User: How can a small helical binder grip a surface where acidic side chains, which are costly to strip of water, sit among exposed hydrophobic groups and backbone edges? The target is a Rieske (2Fe-2S) protein from Actinomycetes.

Target sequence: MAWTDVASLDELWEGDVLEVIAGPDRVLVAHLPGGVLRAYQATCPHSEFPLVDGAIEDGVLTCAAHHWEFDLTTGESLNPSDCRLYRFPVRAAGERILVGIPSDGVRHYNRCRGGATASSAGGRFR

Starting binder, 92 residues: SDEEILAVYREQMKLAQARMPEVREKLATEEGKREVAREMLDDFLRALAPFGEVPETEKYIAIFERHLGQALRNNAHRLRRELAREARRGGR

Modelled complex:
């Protein structure tokens, strides 16, 4: 596990998301109400469209491409409901945001096709 | 200084967020969103003018544009959902 300093809290308003690069990974960092930080894969598991271009309402991110919805607190898809974003450890150290990246030399992300076929998604998370 | 530029950024982003209810009707269209974005960016650029064109101002201009775009997307999305909900409730 390698911890990467990816951004300042001044760069990421509460309620918003930011795409950063940490080692081989593109990471979506979410600043949720109450100072809560979450970090996920930056691309939609369905279409690989950048999640950072989506809209957020009440902690739910809607991807701009096909309108898949993700709960930013858990990373779970809500519509359709059988997919999950790959999640990275994240924490604040003072004003800095640190993301934990596995040191296994590969990119970390989930792929989903939606519905009954979602179980065939590649990656380490099913 | 860098601290002064950061303070301007924080204040201007706070003001932009506070104005979202006032510009809400404009967010119904892509043209309206662009108009609001340009106006708020112009306000930010005006506030940065005393500092000149230094790497720090260029950095925060890019950050401001990104977060402003996110705020506008969020508020436009919220408006569309509210209008859809009202249409279902009363046939209104």
């Amino acid at each position: 596990m390698a911890w990467t300093d990816v951004a300042s809290l001044d760069e990421l308003w509460e309620g918003d998301v930011l795409e950063v690069i940490a080692g081989p990974d593109r990471v979506l960092v979410a600043h949720l109400p109450g100072g809560v930080l979450r970090a996920y894969q930056a691309t939609c598991p369905h279409s690989e469209f950048p999640l950072v271009d989506g809209a957020i309402e009440d902690g739910v991110l809607t991807c701009a491409a096909h309108h898949w919805e993700f709960d930013l607190t858990t990373g779970e898809s809500l519509n359709p409901s059988d997919c999950r974003l790959y999640r990275f450890p994240v924490r604040a150290a003072g004003e800095r945001i640190l993301v934990g990246i596995p040191s296994d030399g590969v990119r970390h992300y989930n792929r989903c096709r939606g519905g009954a076929t979602a179980s065939s998604a590649g990656g380490r998370f099913r | 200084s860098d601290e002064e530029i950061l303070a301007v950024y924080r204040e201007q982003m706070k003001l932009a967020q506070a104005r979202m209810p006032e510009v809400r009707e404009k967010l119904a269209t892509e043209e309206g969103k662009r108009e609001v974005a340009r106006e708020m960016l112009d306000d930010f650029l005006r506030a940065l003018a005393p500092f000149g064109e230094v790497p720090e101002t260029e950095k925060y201009i890019a950050i401001f544009e990104r977060h402003l775009g996110q705020a506008l997307r969020n508020n436009a999305h919220r408006l569309r959902r509210e209008l859809a909900r009202e249409a279902r409730r009363g046939g209104r």

Expert: Polar groups that lose water need new partners, and hydrophobic ones need a snug cover. Here the binder's first helix faces the target's Asp10 and Trp13, while its third runs from the target's Glu11 across to Glu57. Every structure and effect described here is computed, and none has been confirmed by experiment.

User: Binder Arg81, in the third helix, forms a salt bridge with target Glu57. Is Arg81→Trp an upgrade over the starting design?

Expert: No, it is a large predicted downgrade, with no reliable bound arrangement. Tryptophan cannot supply the positive charge, and its bulk may also fit poorly.

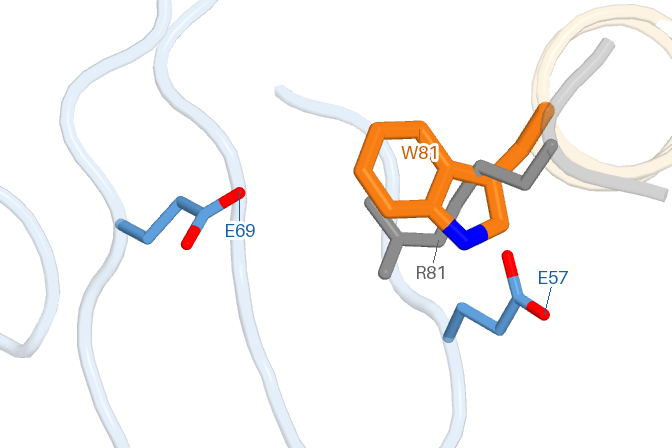
Arg81→Trp near target Glu57 and Glu69, with the old side chain gray, the new one orange and target residues blue. Only one of the repeated predictions is pictured each time, with dashes for its possible hydrogen bonds; some don't hold up in repeat predictions, and the text doesn't count them.

User: Binder Arg10, in the first helix, pairs with target Asp10. Should Arg10→Lys go into affinity maturation?

Expert: It is optional, as predicted binding is about the same. Lysine keeps the salt bridge, suggesting that either positive group serves. The starting design remains the running best.

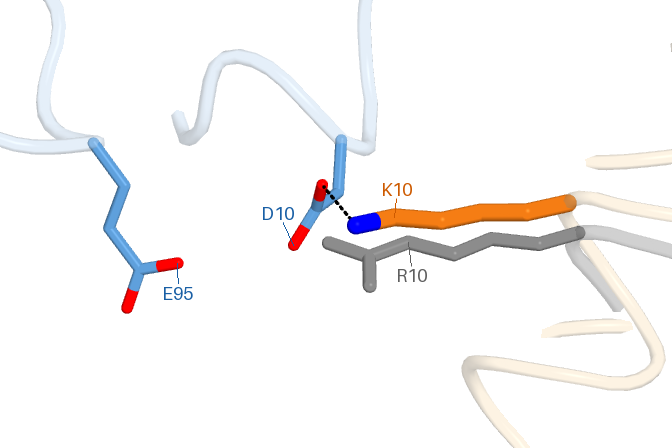
Arg10→Lys beside target Asp10 and Glu95.

User: Binder Lys14 only grazes target Trp13. Does Lys14→Ala improve affinity?

Expert: No, predicted affinity is steady. Alanine makes no lasting contact, so the lysine probably contributes little. It stays in place.

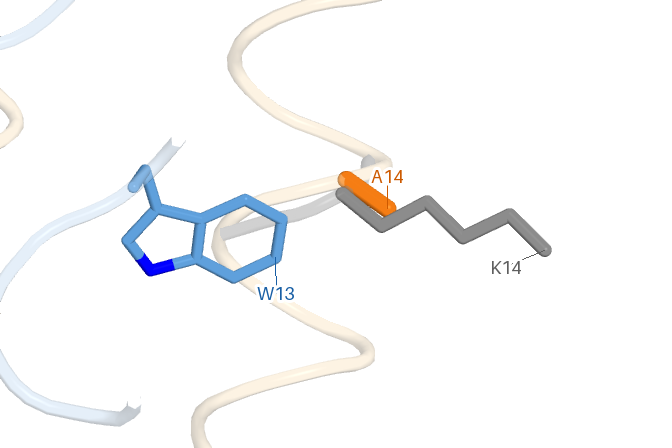
Lys14→Ala near target Trp13.

User: Binder Met13 rests on target Trp13, binder His77 on target Ala55, and the binder's loop residue Val54 has no regular contact. Should Met13→Arg + Val54→Thr + His77→Phe bind worse than the running best?

Expert: No, it is predicted to bind better and becomes the running best. Arg13 still packs on target Trp13, and adds a salt bridge to target Asp10 and a hydrogen bond to its backbone. Phe77 spreads over target Ala55, Glu57 and Thr62, while Thr54 stays off the interface. Binder Phe64 also reaches target Trp13. Charge pairing and broader packing could both help, but this step cannot separate them.

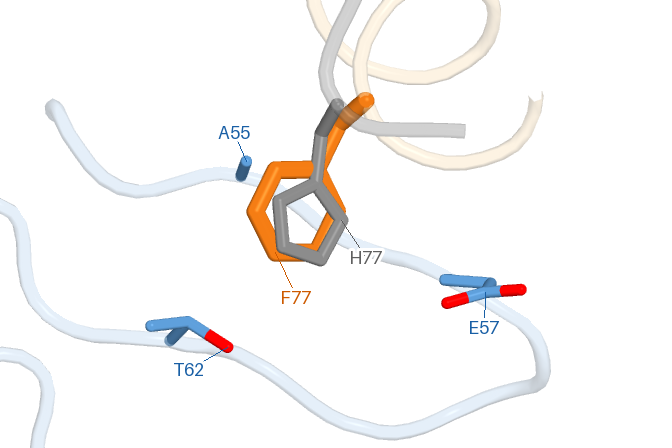
His77→Phe with target Ala55, Glu57 and Thr62.

User: Binder Leu6 packs on target Asp10, Arg13 on target Asp10 and Trp13, and Ile63 on target Glu11. What does Leu6→Phe + Arg13→Leu + Ile63→Leu do to binding?

Expert: It sharply weakens predicted binding and leaves the placement uncertain. Losing the arginine's charge is one plausible cause, though the other mutations may contribute.

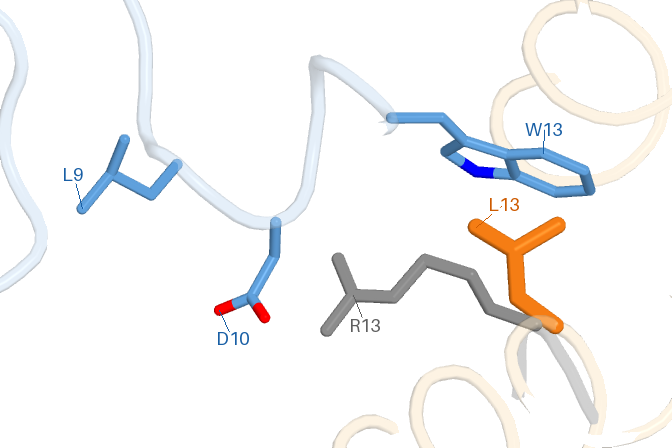
Arg13→Leu laid onto the earlier design's pose, with target Leu9, Asp10 and Trp13.

User: Binder Ile63 meets target Glu11, Leu68 brushes target Trp13, and Phe77 covers target Ala55, Glu57 and Thr62. Is Ile63→Leu + Leu68→Met + Phe77→Met an upgrade?

Expert: No, it is a steep predicted downgrade, without a dependable complex. All the replacements are hydrophobic, so shape may matter, but none can be singled out.

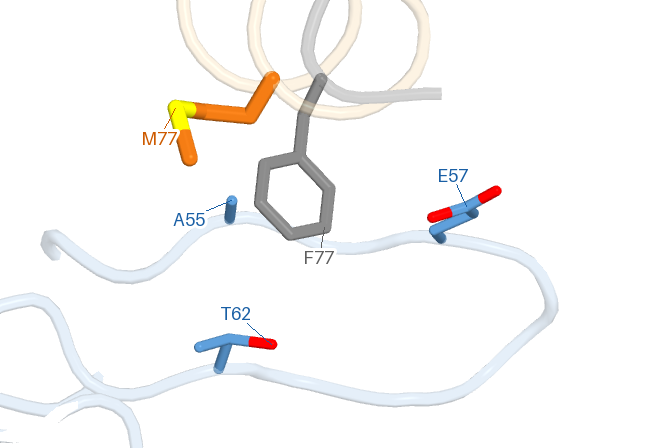
Phe77→Met with target Ala55, Glu57 and Thr62.

User: Binder Ala16, in the first helix, lightly touches target Trp13. Should Ala16→Asp go into affinity maturation?

Expert: No, it seems to undermine binding severely, and no clear docking is predicted. A carboxylate is probably unwelcome beside the tryptophan ring on an already acidic surface.

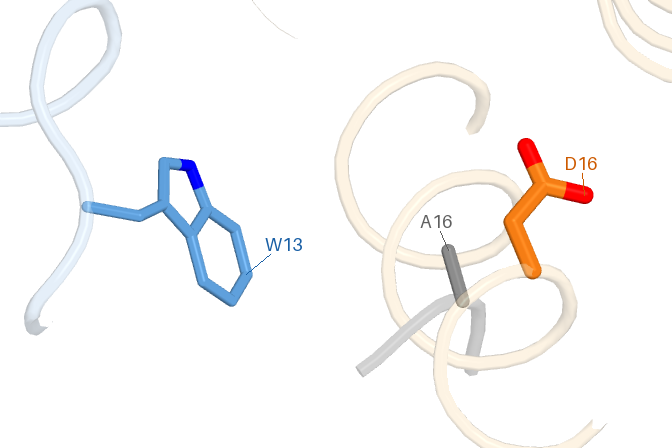
Ala16→Asp beside target Trp13.

User: Binder Arg13 bonds to target Asp10 and lies against target Trp13. Does Arg13→Leu alone improve affinity?

Expert: No, predicted affinity drops. Leucine still packs on the tryptophan but loses the bonds to target Asp10, and binder Tyr9 and Phe64 lose their contacts with target Trp13. Hydrophobic packing alone seems insufficient here.

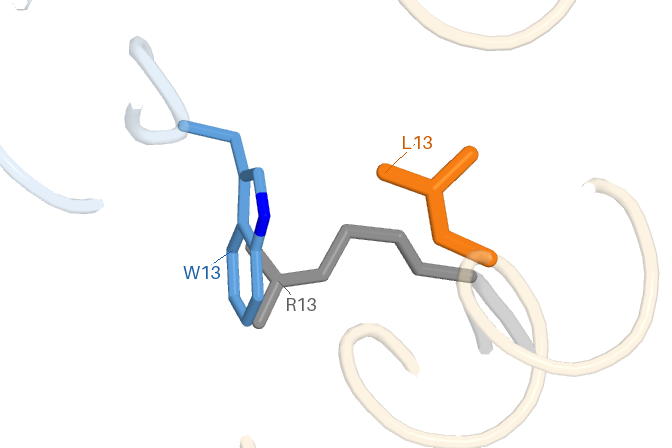
Arg13→Leu with target Trp13, the old binder laid onto the new pose.

User: Binder Gln17 packs on target Trp13. Binder His67 hydrogen-bonds to the backbone of target Glu11 and packs on target Glu11, Leu12, Trp13 and Asp16. Binder Asn74 packs on target Ile56 and bonds to its backbone. Should Gln17→Val + His67→Lys + Asn74→Phe bind worse?

Expert: Yes, far worse in the prediction, which finds no trustworthy fit. Phenylalanine cannot replace the asparagine's side-chain hydrogen bonding, and lysine lacks histidine's flat ring, but the share of each mutation is unknown.

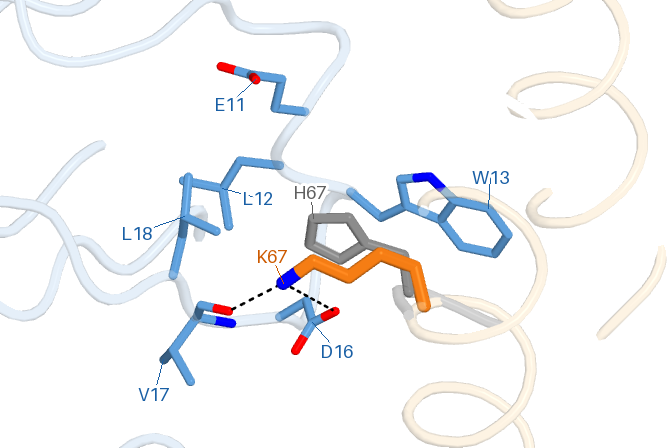
His67→Lys among target Glu11, Leu12, Trp13, Asp16, Val17 and Leu18.

User: Binder His67 nestles against that target loop around Glu11 and Trp13. What does His67→Trp do to binding?

Expert: It greatly weakens predicted binding, and the binder has no settled position. Tryptophan is also aromatic and can donate a hydrogen bond, so its larger size is the likely problem.

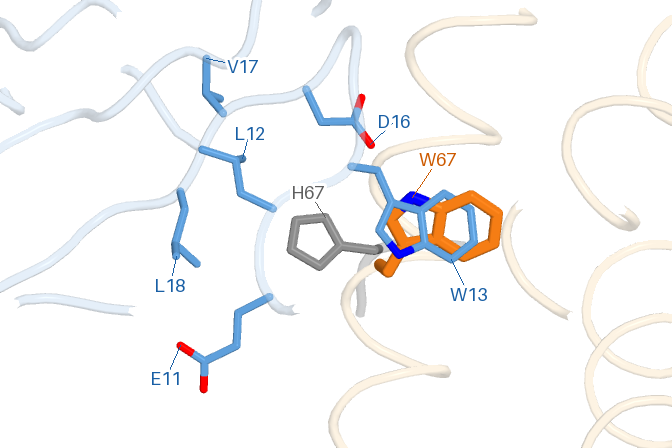
His67→Trp laid onto the earlier design's pose, with target Glu11, Leu12, Trp13, Asp16, Val17 and Leu18.

User: Binder Arg13 holds target Asp10, His67 bonds to the backbone of target Glu11, and both, like binder Ala71, touch target Trp13. Is Arg13→Lys + His67→Arg + Ala71→Phe an upgrade?

Expert: No, it is a major predicted downgrade, with no convincing complex. Arginine may fit the histidine's space poorly, but these mutations all border the same tryptophan and their effects are entangled.

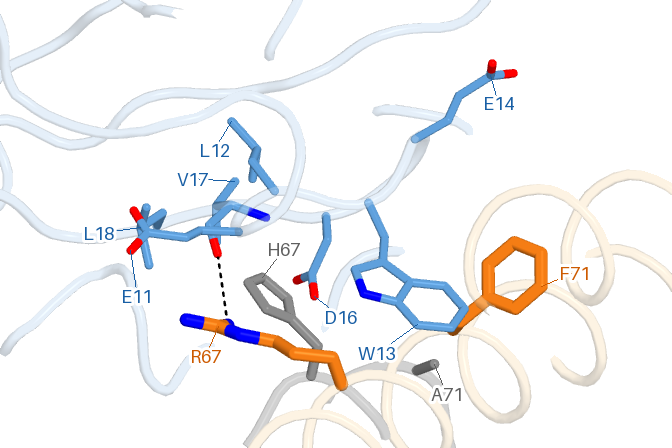
His67→Arg and Ala71→Phe near target Glu11, Leu12, Trp13, Glu14, Asp16, Val17 and Leu18.

User: Binder Phe77 lies across target Ala55, Glu57 and Thr62. Should Phe77→Lys go into affinity maturation?

Expert: No, it is predicted to undermine binding. Lysine packs only on target Glu57, and binder Gln17 and Arg78 lose packing contacts. New salt bridges, from binder Lys59 to target Glu11 and binder Arg81 to target Asp58, do not compensate. This patch appears to prefer a broad nonpolar cover despite the nearby acid.

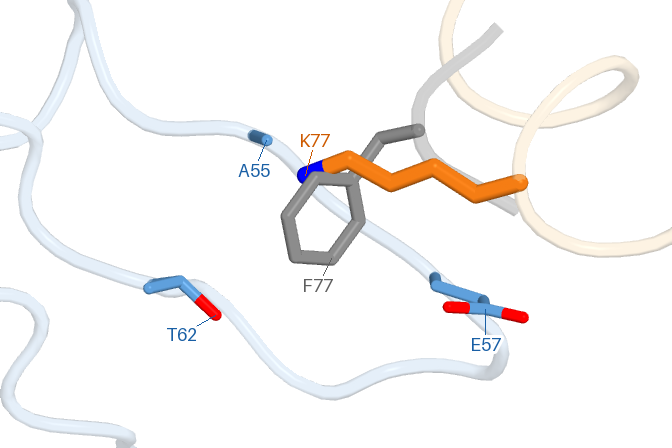
Phe77→Lys with target Ala55, Glu57 and Thr62.

User: Binder Gln17 leans on target Trp13 from the first helix. Does Gln17→Ile improve affinity?

Expert: No, predicted affinity falls. Isoleucine still packs on the tryptophan, so the contacts do not explain the loss. Its branched shape may suit the helix less well.

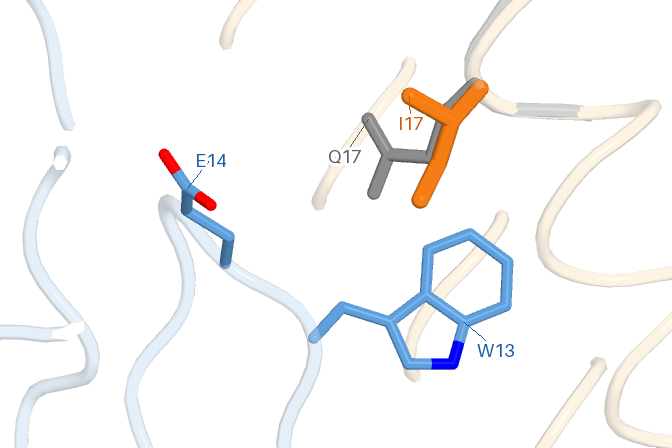
Gln17→Ile near target Trp13 and Glu14.

User: Binder Arg13 pairs with target Asp10, His67 fits the target's Glu11 loop, and Phe77 covers the patch around target Ala55. Should Arg13→Met + His67→Ser + Phe77→Lys bind worse?

Expert: Yes, it is predicted to bind worse. Met13 keeps only the packing on target Trp13. Ser67 touches that ring and retains the bond to target Glu11's backbone, but covers less of the loop. Lys77 packs on target Asp53 and Ala55 and bonds to the former's backbone. Binder Gln70 and Asn74 lose their bonds to the backbone of target Gly54 and Ile56, so the damage may be spread across the interface.

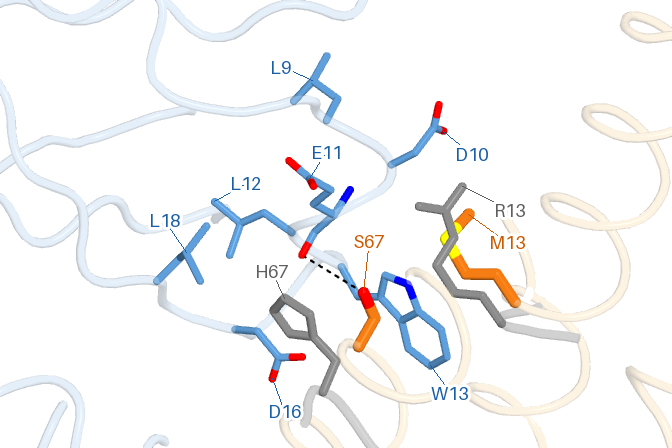
His67→Ser and Arg13→Met with target Leu9, Asp10, Glu11, Leu12, Trp13, Asp16 and Leu18.

User: With binder Arg13 engaging both target Asp10 and Trp13, what does Arg13→Met do by itself?

Expert: It weakens predicted binding drastically, leaving no reliable docking. As with leucine, losing the bonds to target Asp10 is the likely cause. The contacts do not explain why methionine does more harm alone than in the previous combination.

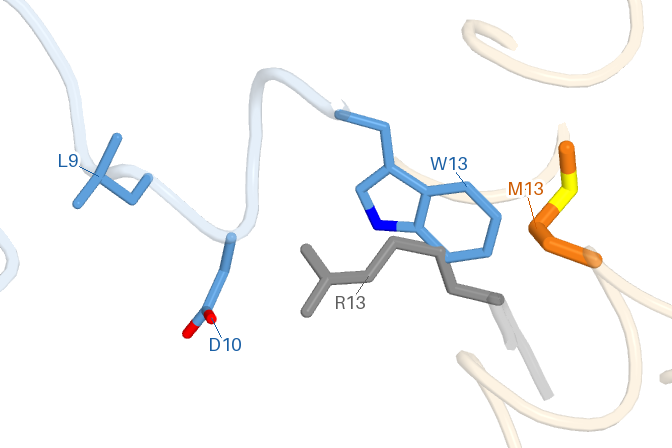
Arg13→Met with target Leu9, Asp10 and Trp13.

User: Binder Ala71, in the third helix, packs on target Trp13. Is Ala71→Phe alone an upgrade?

Expert: Yes, it is a predicted upgrade and becomes the running best. Phe71 itself makes no steady target contact. Instead, binder Met20 now packs on target Trp13 and binder His67 bonds to that residue's backbone, while binder Phe77 loses touch with target Glu57. The new ring may act indirectly by repositioning its neighbors. The earlier loss in combination therefore probably involves the accompanying mutations.

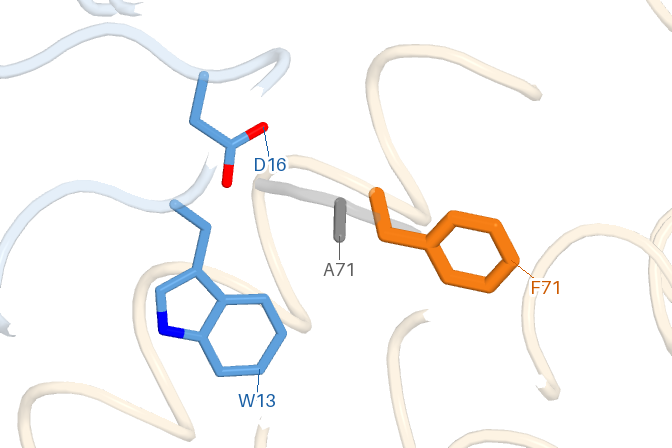
Ala71→Phe near target Trp13 and Asp16.

User: Binder Leu83, late in the third helix, has no regular target contact. Should Leu83→Arg go into affinity maturation?

Expert: Yes, it is predicted to boost binding and joins the running best. Arginine stays off the interface too, so contacts offer no explanation. Extra positive charge facing an acidic target is only a possibility.

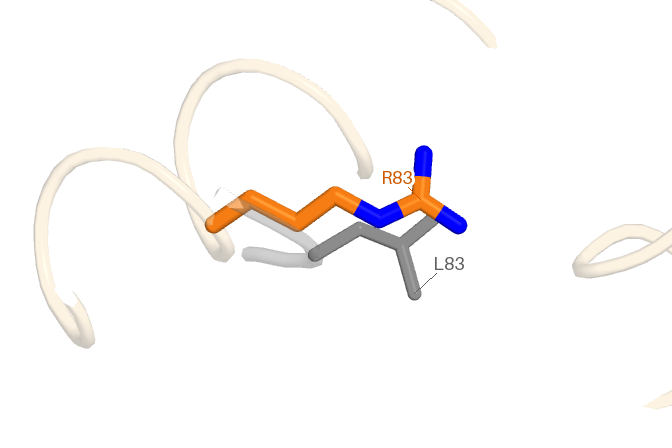
Leu83→Arg, with no target residue close enough to be drawn.

User: Binder Leu6 grazes target Asp10. Binder Tyr9 hydrogen-bonds to target Trp13 and the backbone of target Asp10, and binder Arg73 to the backbone of target Asp53 and Gly54. Does Leu6→Ile + Tyr9→Leu + Arg73→Tyr improve affinity?

Expert: No, predicted affinity plunges and the placement becomes uncertain. Removing the tyrosine's hydroxyl and the arginine's hydrogen-bond donors could loosen both helices, although neither effect is isolated.

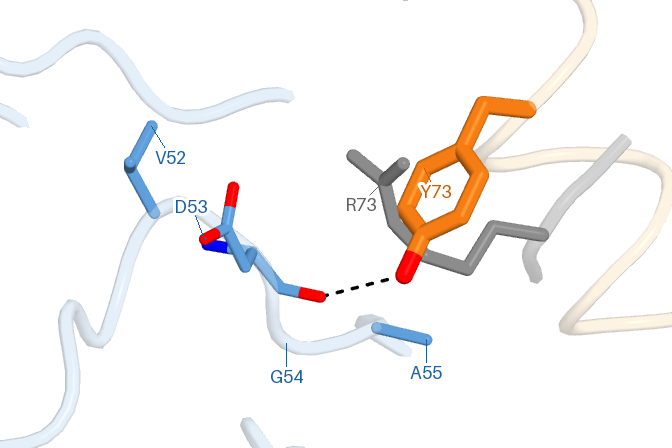
Arg73→Tyr with target Val52, Asp53, Gly54 and Ala55.

User: Given that binder Leu6 only skims target Asp10, should Leu6→Arg bind worse than the running best?

Expert: No, it is predicted to bind about the same. Arginine also just skims the aspartate and forms no salt bridge, suggesting that a nearby charge is not enough. Leucine stays.

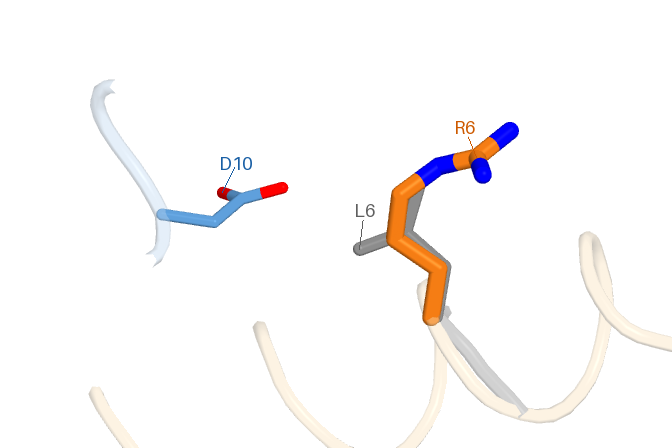
Leu6→Arg near target Asp10.

User: Which design is best overall?

Expert: The one carrying Met13→Arg + Val54→Thr + Ala71→Phe + His77→Phe + Leu83→Arg. It is predicted to bind far better than the start, with a confidently modelled interface.

Final binder: SDEEILAVYREQRKLAQARMPEVREKLATEEGKREVAREMLDDFLRALAPFGETPETEKYIAIFERHLGQFLRNNAFRLRRERAREARRGGR

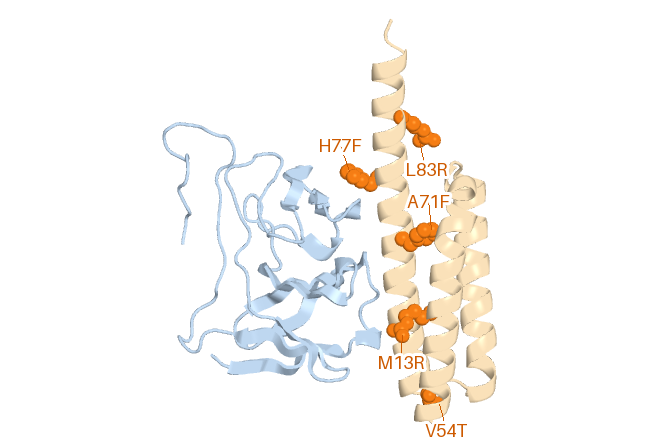
The final complex, with the target pale blue, the binder pale orange and side chains that differ from the start as orange spheres.

User: What does this target want from a binder?

Expert: The predictions favor a close-fitting enclosure for target Trp13, formed by binder Tyr9, Arg13, Ala16, Gln17, Met20, Phe64 and His67. Phenylalanine at binder position 71 seems to support it indirectly.

They also favor positive charges that actually reach an acid. Binder Arg13 and either arginine or lysine at position 10 pair with target Asp10, while binder Arg81 pairs with target Glu57. Binder Arg83 helps for unclear reasons.

Along the third helix, binder Gln70, Arg73 and Asn74 hydrogen-bond to the target backbone between Asp53 and Ile56, though none is tested alone. Binder Phe77 supplies a nonpolar cover for target Ala55 and Thr62.

On the binder, the predictions argue against leucine or methionine at 13, aspartate at 16, isoleucine at 17, tryptophan at 67 or 81, and lysine at 77. The peripheral positions 6 and 14 look more forgiving.